Student: What is the target, and how does the starting binder sit on it?

Tutor: The target is a CBS domain-containing protein from Sphingomonadaceae, possibly just one domain of it. Every structure and binding effect here is a model's prediction, and none is an experimental measurement.

Student: Here is the target sequence: MNVAAILKLKGNQLFTAEPDTRVVAAAERMKRETIGALLISTDGLNLLGLLSERDILYGLAKHGPELTKLKVREIMGQPEATCSPDDGLKRVMQMMTTKRARHLPVLDAHCLCGVVSIGDVVKYLLQEVDLEINVLRDLCAASRLGSPHASEALTARSPGDAEGWQNPSHESGF

And here is the starting design, a 74-residue minibinder: DSESKEEFQELIEEIFEIFEEASSSGPKGFEEYIDFIDDLFDAVVEFFRLFFSFEELVKKLRELVRKFKRRLRR

Predicted starting complex, target first:
């Protein structure tokens, strides 16, 4: 799964706001649209900043009730990194971990396409893992009716092998 | 407002400590973390809509922190 697929599953709409947008209006829009971040841009193409739920909470910590009088440009952050629609899920997780980023703006040929959150990545990674676990469970159930070693042993054996290969890894939680 | 500002700052610091702890606790804590963020943001939006005062917001955020901590102790 790649970033393009994530954006398609979330919806194709690009959510931007101008830096002069009031924080209250931006927060209400994020709630209405059920999104965790807004891309800040004046033309919908060039990225000026990012406003996330955490940025609003930091703004509340810094300004208290005066936050209701501020504009997005006064509390918005700068993205630590960006990604492309072709980036894979593992690459995106690596970037988020390395850069300590919770949201990555998505750029295609330097134009804004969307945003991916760590919540998005975890959600779709868990769905992929859950599907793989179900397939493995079905294979394990099927192999209880027959010998589980017969098919694997025939493909793994050769005259040169002194010992059978063992996979020491366990399916322990991540 | 200025007297309770320090208590509010401590609450926000506690919230961000929770964010860091929950993100390192693995799959069991992740759903509670997402719910917690959603609940916090909902309370902030309701405050922006003037449904309640800033003092009431602070009380609500503190209760959400207590509820989150109780869920994680199970």
């Amino acid at each position: 799964m790649n970033v393009a697929a994530i954006l398609k599953l979330k919806g194709n709409q690009l959510f931007t706001a101008e830096p002069d947008t009031r924080v209250v209006a931006a927060a209400e829009r994020m709630k209405r649209e059920t999104i965790g971040a807004l891309l800040i841009s004046t033309d919908g193409l060039n990225l000026l900043g990012l406003l996330s739920e955490r940025d609003i909470l930091y703004g509340l910590a810094k300004h208290g009730p005066e936050l209701t009088k501020l504009k997005v440009r006064e509390i918005m952050g700068q993205p630590e990194a960006t990604c492309s629609p072709d980036d894979g899920l593992k690459r995106v997780m690596q970037m988020m971990t390395t850069k300590r980023a919770r949201h990555l703006p998505v750029l295609d040929a330097h134009c804004l396409c969307g945003v991916v959150s760590i919540g998005d990545v975890v959600k779709y990674l868990l769905q992929e893992v859950d599907l793989e676990i179900n397939v493995l469970r079905d294979l394990c159930a099927a192999s209880r009716l027959g010998s589980p070693h017969a098919s694997e042993a025939l493909t793994a054996r050769s005259p040169g092998d002194a010992e059978g290969w063992q996979n020491p890894s366990h399916e322990s939680g991540f | 407002d200025s007297e309770s500002k320090e208590e509010f700052q401590e609450l926000i610091e506690e919230i961000f400590e929770i964010f860091e702890e929950a993100s390192s606790s693995g799959p069991k804590g992740f759903e509670e973390y997402i719910d917690f963020i959603d609940d916090l943001f909902d309370a902030v939006v309701e405050f922006f809509r003037l449904f309640f005062s800033f003092e009431e917001l602070v009380k609500k955020l503190r209760e959400l922190v207590r509820k989150f901590k109780r869920r994680l102790r199970r």

Tutor: Three binder helices meet a mostly helical surface. The first lays F8, I12, F16 and F19 along the target's stretch from R54 to A61. The second places F41, V45 and F48 around target A27 and I56, while D42 and R49 form salt bridges with target K31 and E28. The third rests F54 on target G64 and P65.

Student: What happens with Q9N and S23A? Q9 hydrogen-bonds to the backbone of target A61, and S23 grazes target R102.

Tutor: The design ranks worse, so the starting design remains the current lead. N9 rests on A61 without the hydrogen bond, A23 makes no steady contact, and the binder shifts, drawing F19 from target R54 and L57 toward R102. Asparagine may be too short to reach the backbone, though either edit could contribute.

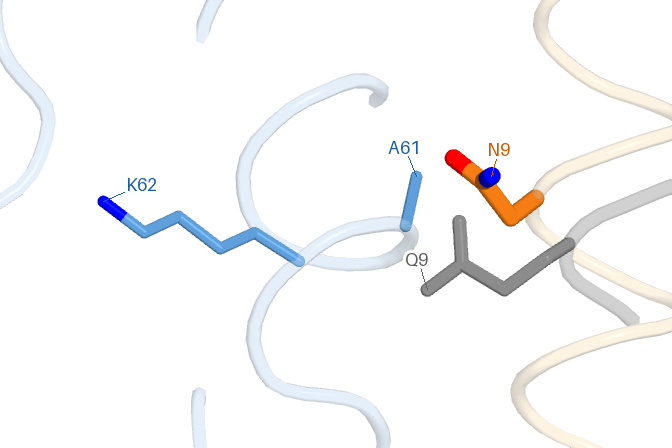
Q9N beside target A61 and K62, with the old side chain in gray, the new one in orange and target residues in blue. Each close-up shows one of several predicted models, with close polar atoms joined by dashes; the description keeps to bonds found in a majority of the models.

Student: How about V44N? That valine only brushes target I56, L57 and L60.

Tutor: Predicted affinity decreases sharply, and the binder has no reliable placement. Those neighbors are all hydrophobic, so an amide here probably gives up water without finding hydrogen-bond partners.

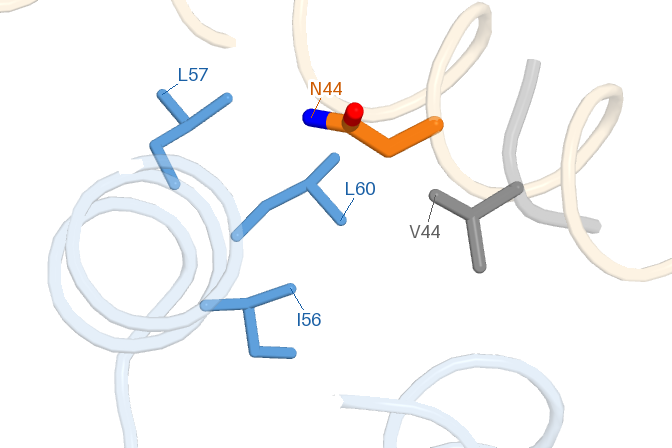
V44N with target I56, L57 and L60.

Student: And Q9F, replacing the glutamine that bonds to target A61?

Tutor: It ranks far worse, with no convincing bound arrangement. The phenyl ring cannot supply that hydrogen bond and may crowd the site. Both replacements suggest that glutamine's reach and polar tip matter.

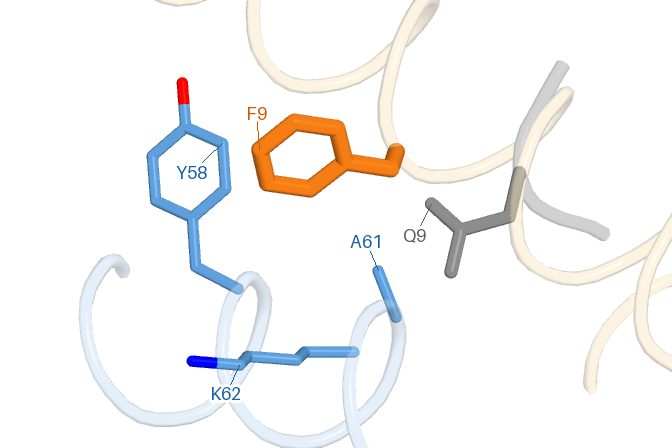
Q9F near target Y58, A61 and K62.

Student: V45 lies against target A27 and K31. What does V45I do?

Tutor: The ranking is essentially unchanged, and valine stays. Isoleucine also reaches target E28, while binder F48 loses touch with target V23. There seems to be room for another carbon, but little reward.

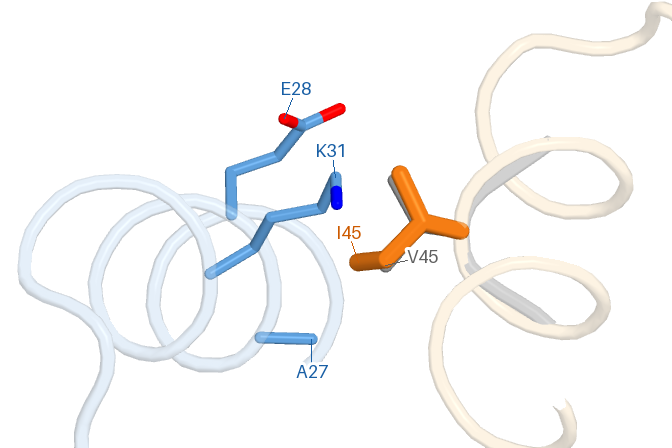
V45I with target A27, E28 and K31, the old binder overlaid on the new pose.

Student: What about D1V with P27M? Neither original residue has a steady target contact.

Tutor: Predicted affinity holds about level, so neither edit is kept. V1 remains out of contact. M27 reaches target V122, but that peripheral packing brings no evident benefit.

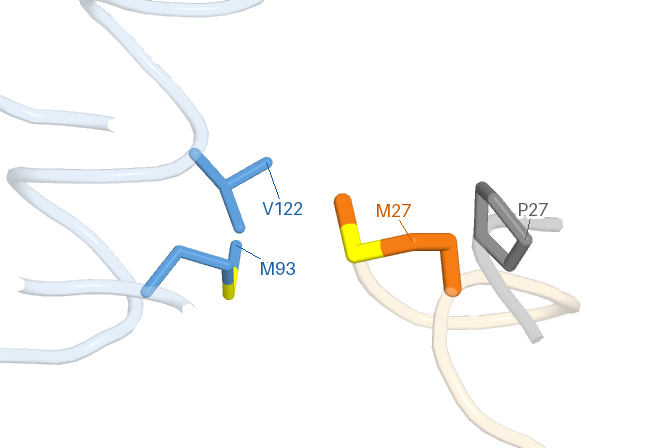
P27M near target M93 and V122, with the old binder superimposed on the new pose.

Student: I34 and L61 also lack steady contacts. How do I34E and L61F fare?

Tutor: Predicted affinity increases, and this design becomes the current lead. E34 forms a salt bridge with target R102, while F61 packs against target L57 and L60. The larger ring plausibly fills space that leucine leaves open, and the acid complements the arginine, but their contributions cannot be separated.

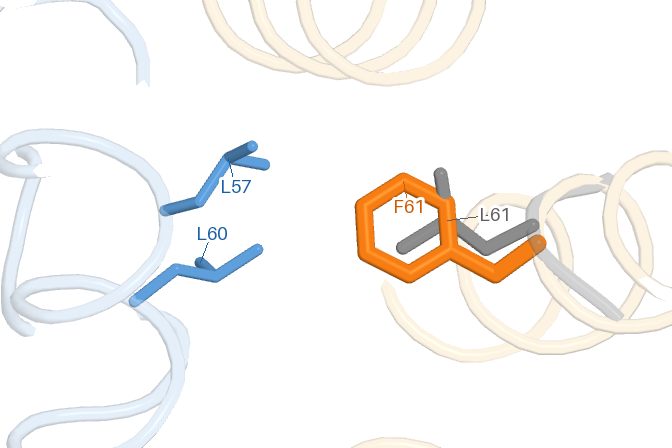
L61F beside target L57 and L60.

Student: What follows from F47M with F48N? F47 rests on target P65, and F48 contacts target V23, V24, A27, I56, L67 and T68.

Tutor: This design ranks far worse, and its position on the target is uncertain. A small polar residue in F48's largely hydrophobic pocket is a likely cause, although losing the ring at 47 may matter too.

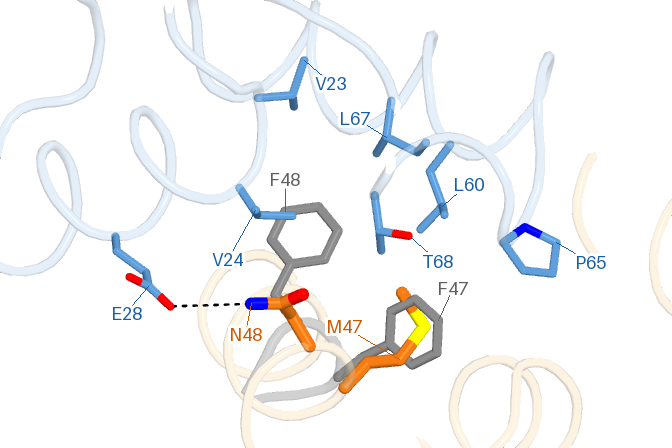
F48N and F47M with target V23, V24, E28, L60, P65, L67 and T68.

Student: And I12V with V44T? I12 packs against target A61, and V44 lightly touches target I56, L57 and L60.

Tutor: The ranking hardly moves, so the current lead stands. V12 still meets A61, and T44 keeps the same light contacts. Threonine preserves valine's branched shape and a methyl group, which may explain why it is tolerated where asparagine is not.

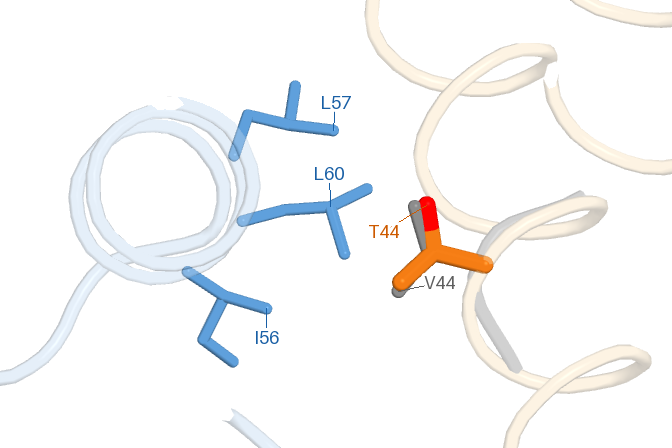
V44T next to target I56, L57 and L60.

Student: How does F41H combine with F48A? F41 spans target A27, M30, K31, E53 and I56, and F48 occupies the pocket by target V24 and L67.

Tutor: There is a steep decrease in predicted affinity, and no dependable pose emerges. Alanine would leave the pocket mostly empty, while histidine makes the neighboring contact more polar. Either or both could be responsible.

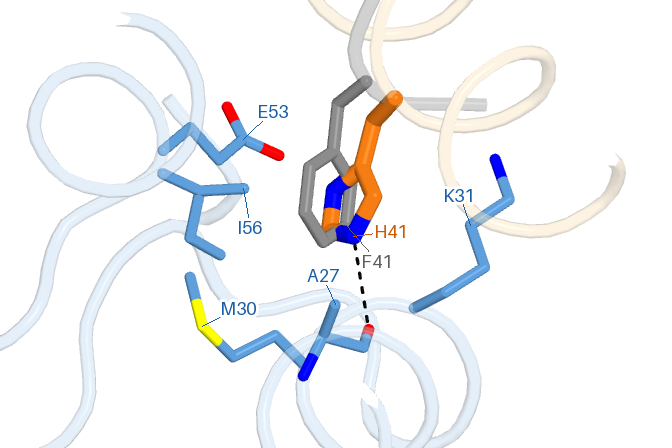
F41H with target A27, M30, K31, E53 and I56.

Student: What about K5Q with F41M? K5 has no steady contact, and F41 covers that patch between target A27 and I56.

Tutor: The design ranks better and takes over as the current lead, carrying both edits. Q5 hydrogen-bonds to the backbone of target A61. M41 packs on target E53, I56 and L57, and binder I12 gains target L57 and Y58, although F19 loses target R54 and L57. A flexible hydrophobic chain may let the helices settle more snugly, but the added hydrogen bond could equally explain the gain.

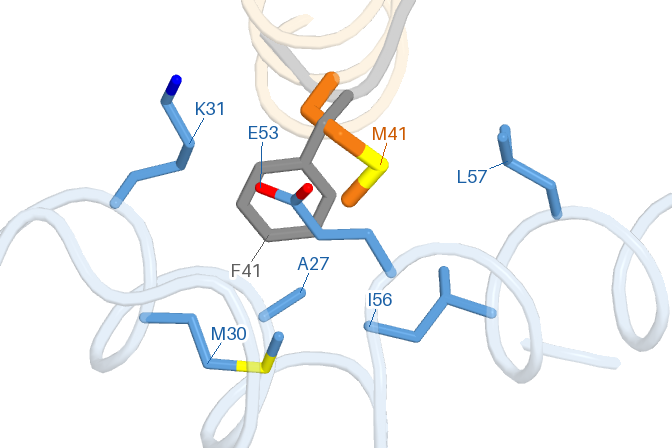
F41M among target A27, M30, K31, E53, I56 and L57.

Student: How do F8L and E34F do? F8 lies on target L60 and A61, and in the current lead E34 merely grazes target G119.

Tutor: Predicted affinity is about the same, and neither is adopted. L8 keeps L60 but loses A61, while F34 packs on G119. The effects might offset each other, or both might be small. E34's earlier salt bridge does not appear essential.

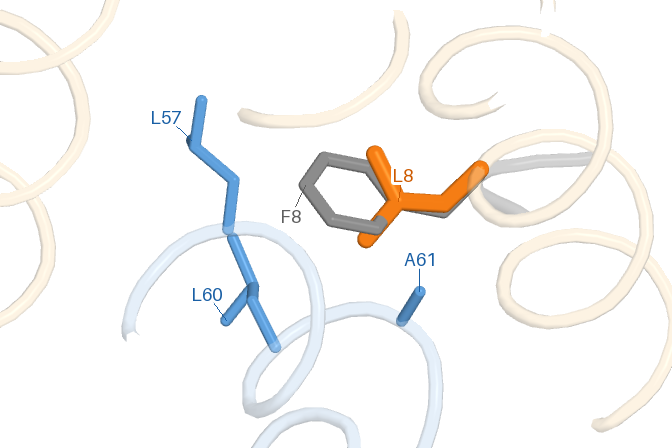
F8L near target L57, L60 and A61.

Student: And M41K with F48M? M41 meets target E53, I56 and L57, while F48 meets target V24, A27, L67 and T68.

Tutor: That pair ranks far worse and yields no trustworthy complex. Lysine could pair with E53, but it would also bring charge beside two hydrophobic residues. Methionine may fill the pocket at 48 less well than a broad ring. The blame cannot be divided.

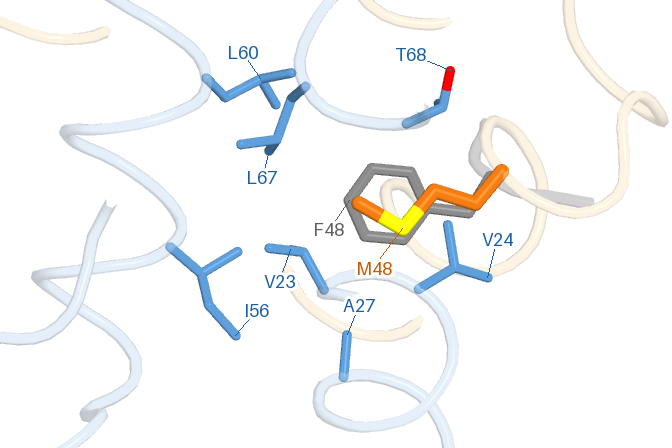
F48M with target V23, V24, A27, I56, L60, L67 and T68.

Student: S24 makes no steady contact with the target. What does S24A do?

Tutor: Predicted affinity increases, and the edit joins the current lead. A24 makes no steady contact either, so the interface offers no explanation. Alanine favors helices more than serine does and may stabilize the binder's first helix.

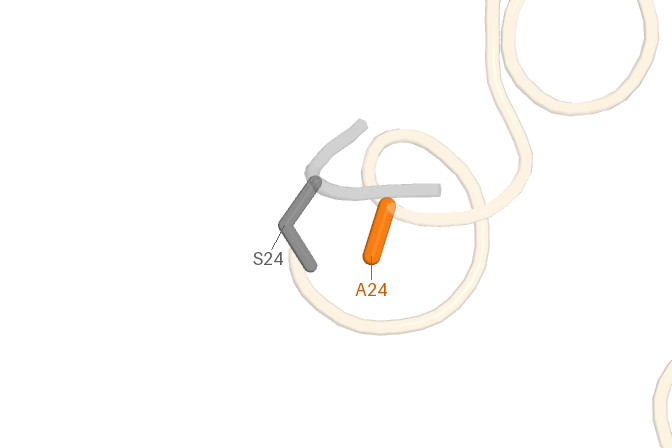
S24A, with no target residue near enough to be drawn.

Student: What about Q9N with F16I? Q9 bonds to and packs on target A61, and F16 covers target R54, L57 and Y58.

Tutor: The design ranks much worse. N9 only skims A61, and I16 retains just Y58. The binder shifts, with F19 moving onto R54 and L57 and Q5 losing its hydrogen bond. Shortening both side chains probably unseats the first helix.

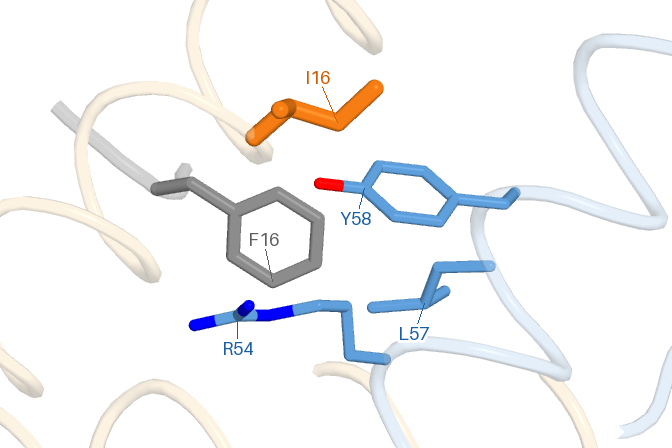
F16I beside target R54, L57 and Y58.

Student: And F16I with E55A? F16 has those same partners, while E55 has no steady target contact.

Tutor: Again, predicted affinity decreases by a large margin. I16 keeps only Y58, A55 stays out of contact, and the binder shifts. Its E20 gains a salt bridge with target R100, but Q5's hydrogen bond and I12's packing on target L57 disappear. Since this occurs with Q9 retained, the shared F16I is the likely culprit, though it is never tested alone.

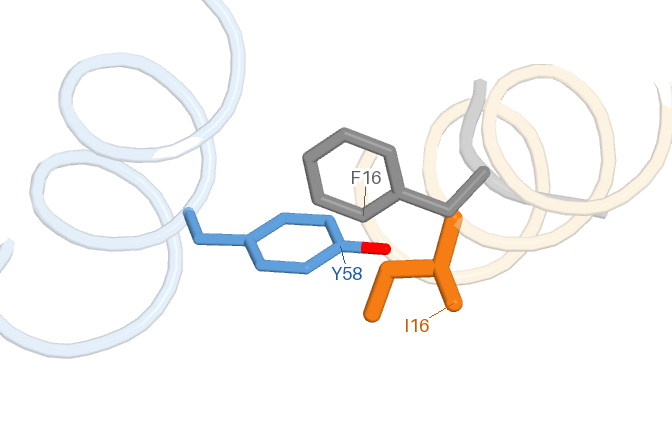
F16I near target Y58, with the old binder laid over the new pose.

Student: How about F8Y with D38S? F8 packs on target L60 and A61, and D38 sits near the similarly charged target E53.

Tutor: It ranks about equally, leaving the current lead in place. Y8 keeps its packing and adds a hydrogen bond to the backbone of target L57, while S38 has no steady contact. Both look helpful, but binder I12 loses target A61 and binder F54 loses target G64, perhaps cancelling any benefit.

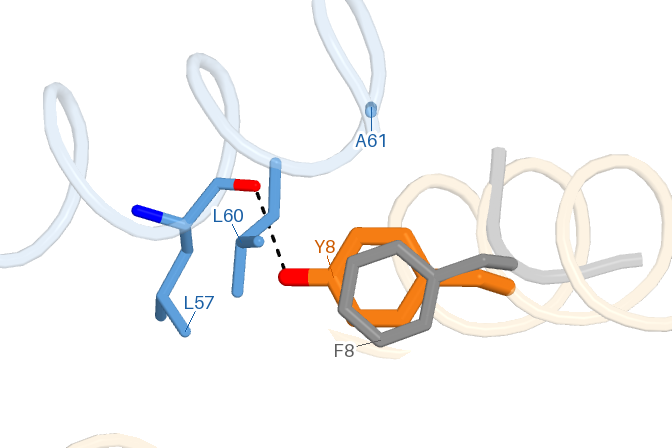
F8Y with target L57, L60 and A61.

Student: What happens with P27M and D38N? P27 now rests on target L126, and D38 is still close to target E53.

Tutor: This design ranks worse and is set aside. M27 touches both V122 and L126 on the target, and N38 grazes E53 without the charge repulsion. These contacts do not account for the decline.

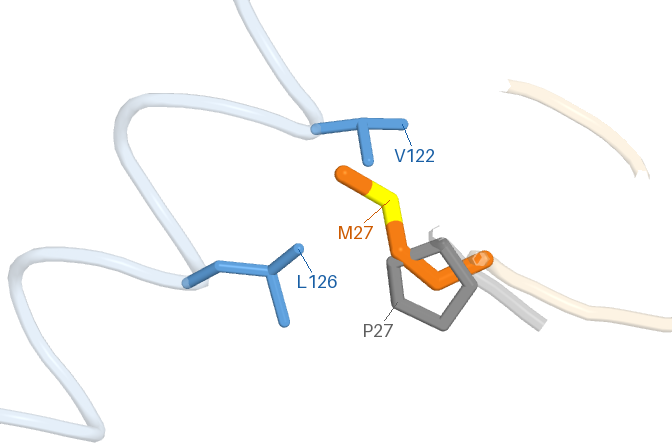
P27M next to target V122 and L126.

Student: Which design comes out best overall?

Tutor: The one carrying K5Q, S24A, I34E, F41M and L61F. It ranks far better than the start, and its interface is predicted with confidence. Its sequence is: DSESQEEFQELIEEIFEIFEEASASGPKGFEEYEDFIDDLMDAVVEFFRLFFSFEELVKKFRELVRKFKRRLRR

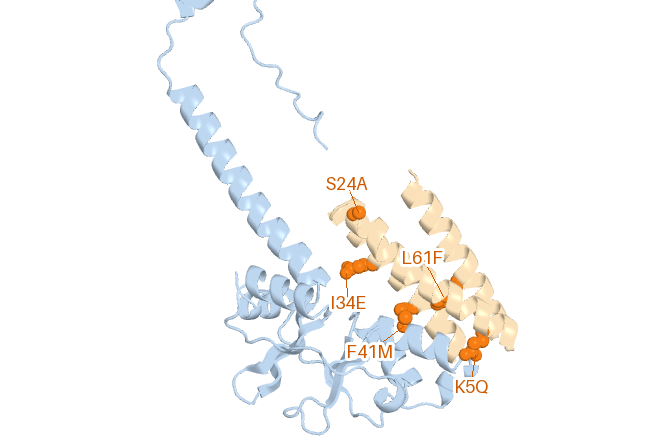
The final complex, with the target in pale blue, the binder in pale orange and side chains that differ from the start as orange spheres.

Student: So what does this target want from a binder?

Tutor: The predictions favor broad hydrophobic coverage with well-placed polar contacts at its edges. On the binder, that means phenylalanine at 16 across target R54, L57 and Y58, and phenylalanine at 48 by target V23, V24, A27 and L67, although every edit at 48 comes paired with another. The best design also has methionine at 41 and phenylalanine at 61 against target L57, with small branched side chains at 44 and 45. Glutamines at 5 and 9 reach the backbone of target A61, and D42 and R49 pair with target K31 and E28. Alanine is favored at 24, away from the interface, while positions 8, 12 and 34 allow some variety.

The predictions argue against shortening Q9 or making it aromatic, shrinking F16, placing asparagine at 44, or replacing F48 together with a polar or charged edit at 41. Extra peripheral contacts, or relief of the repulsion between binder D38 and target E53, bring no predicted gain in the combinations tried.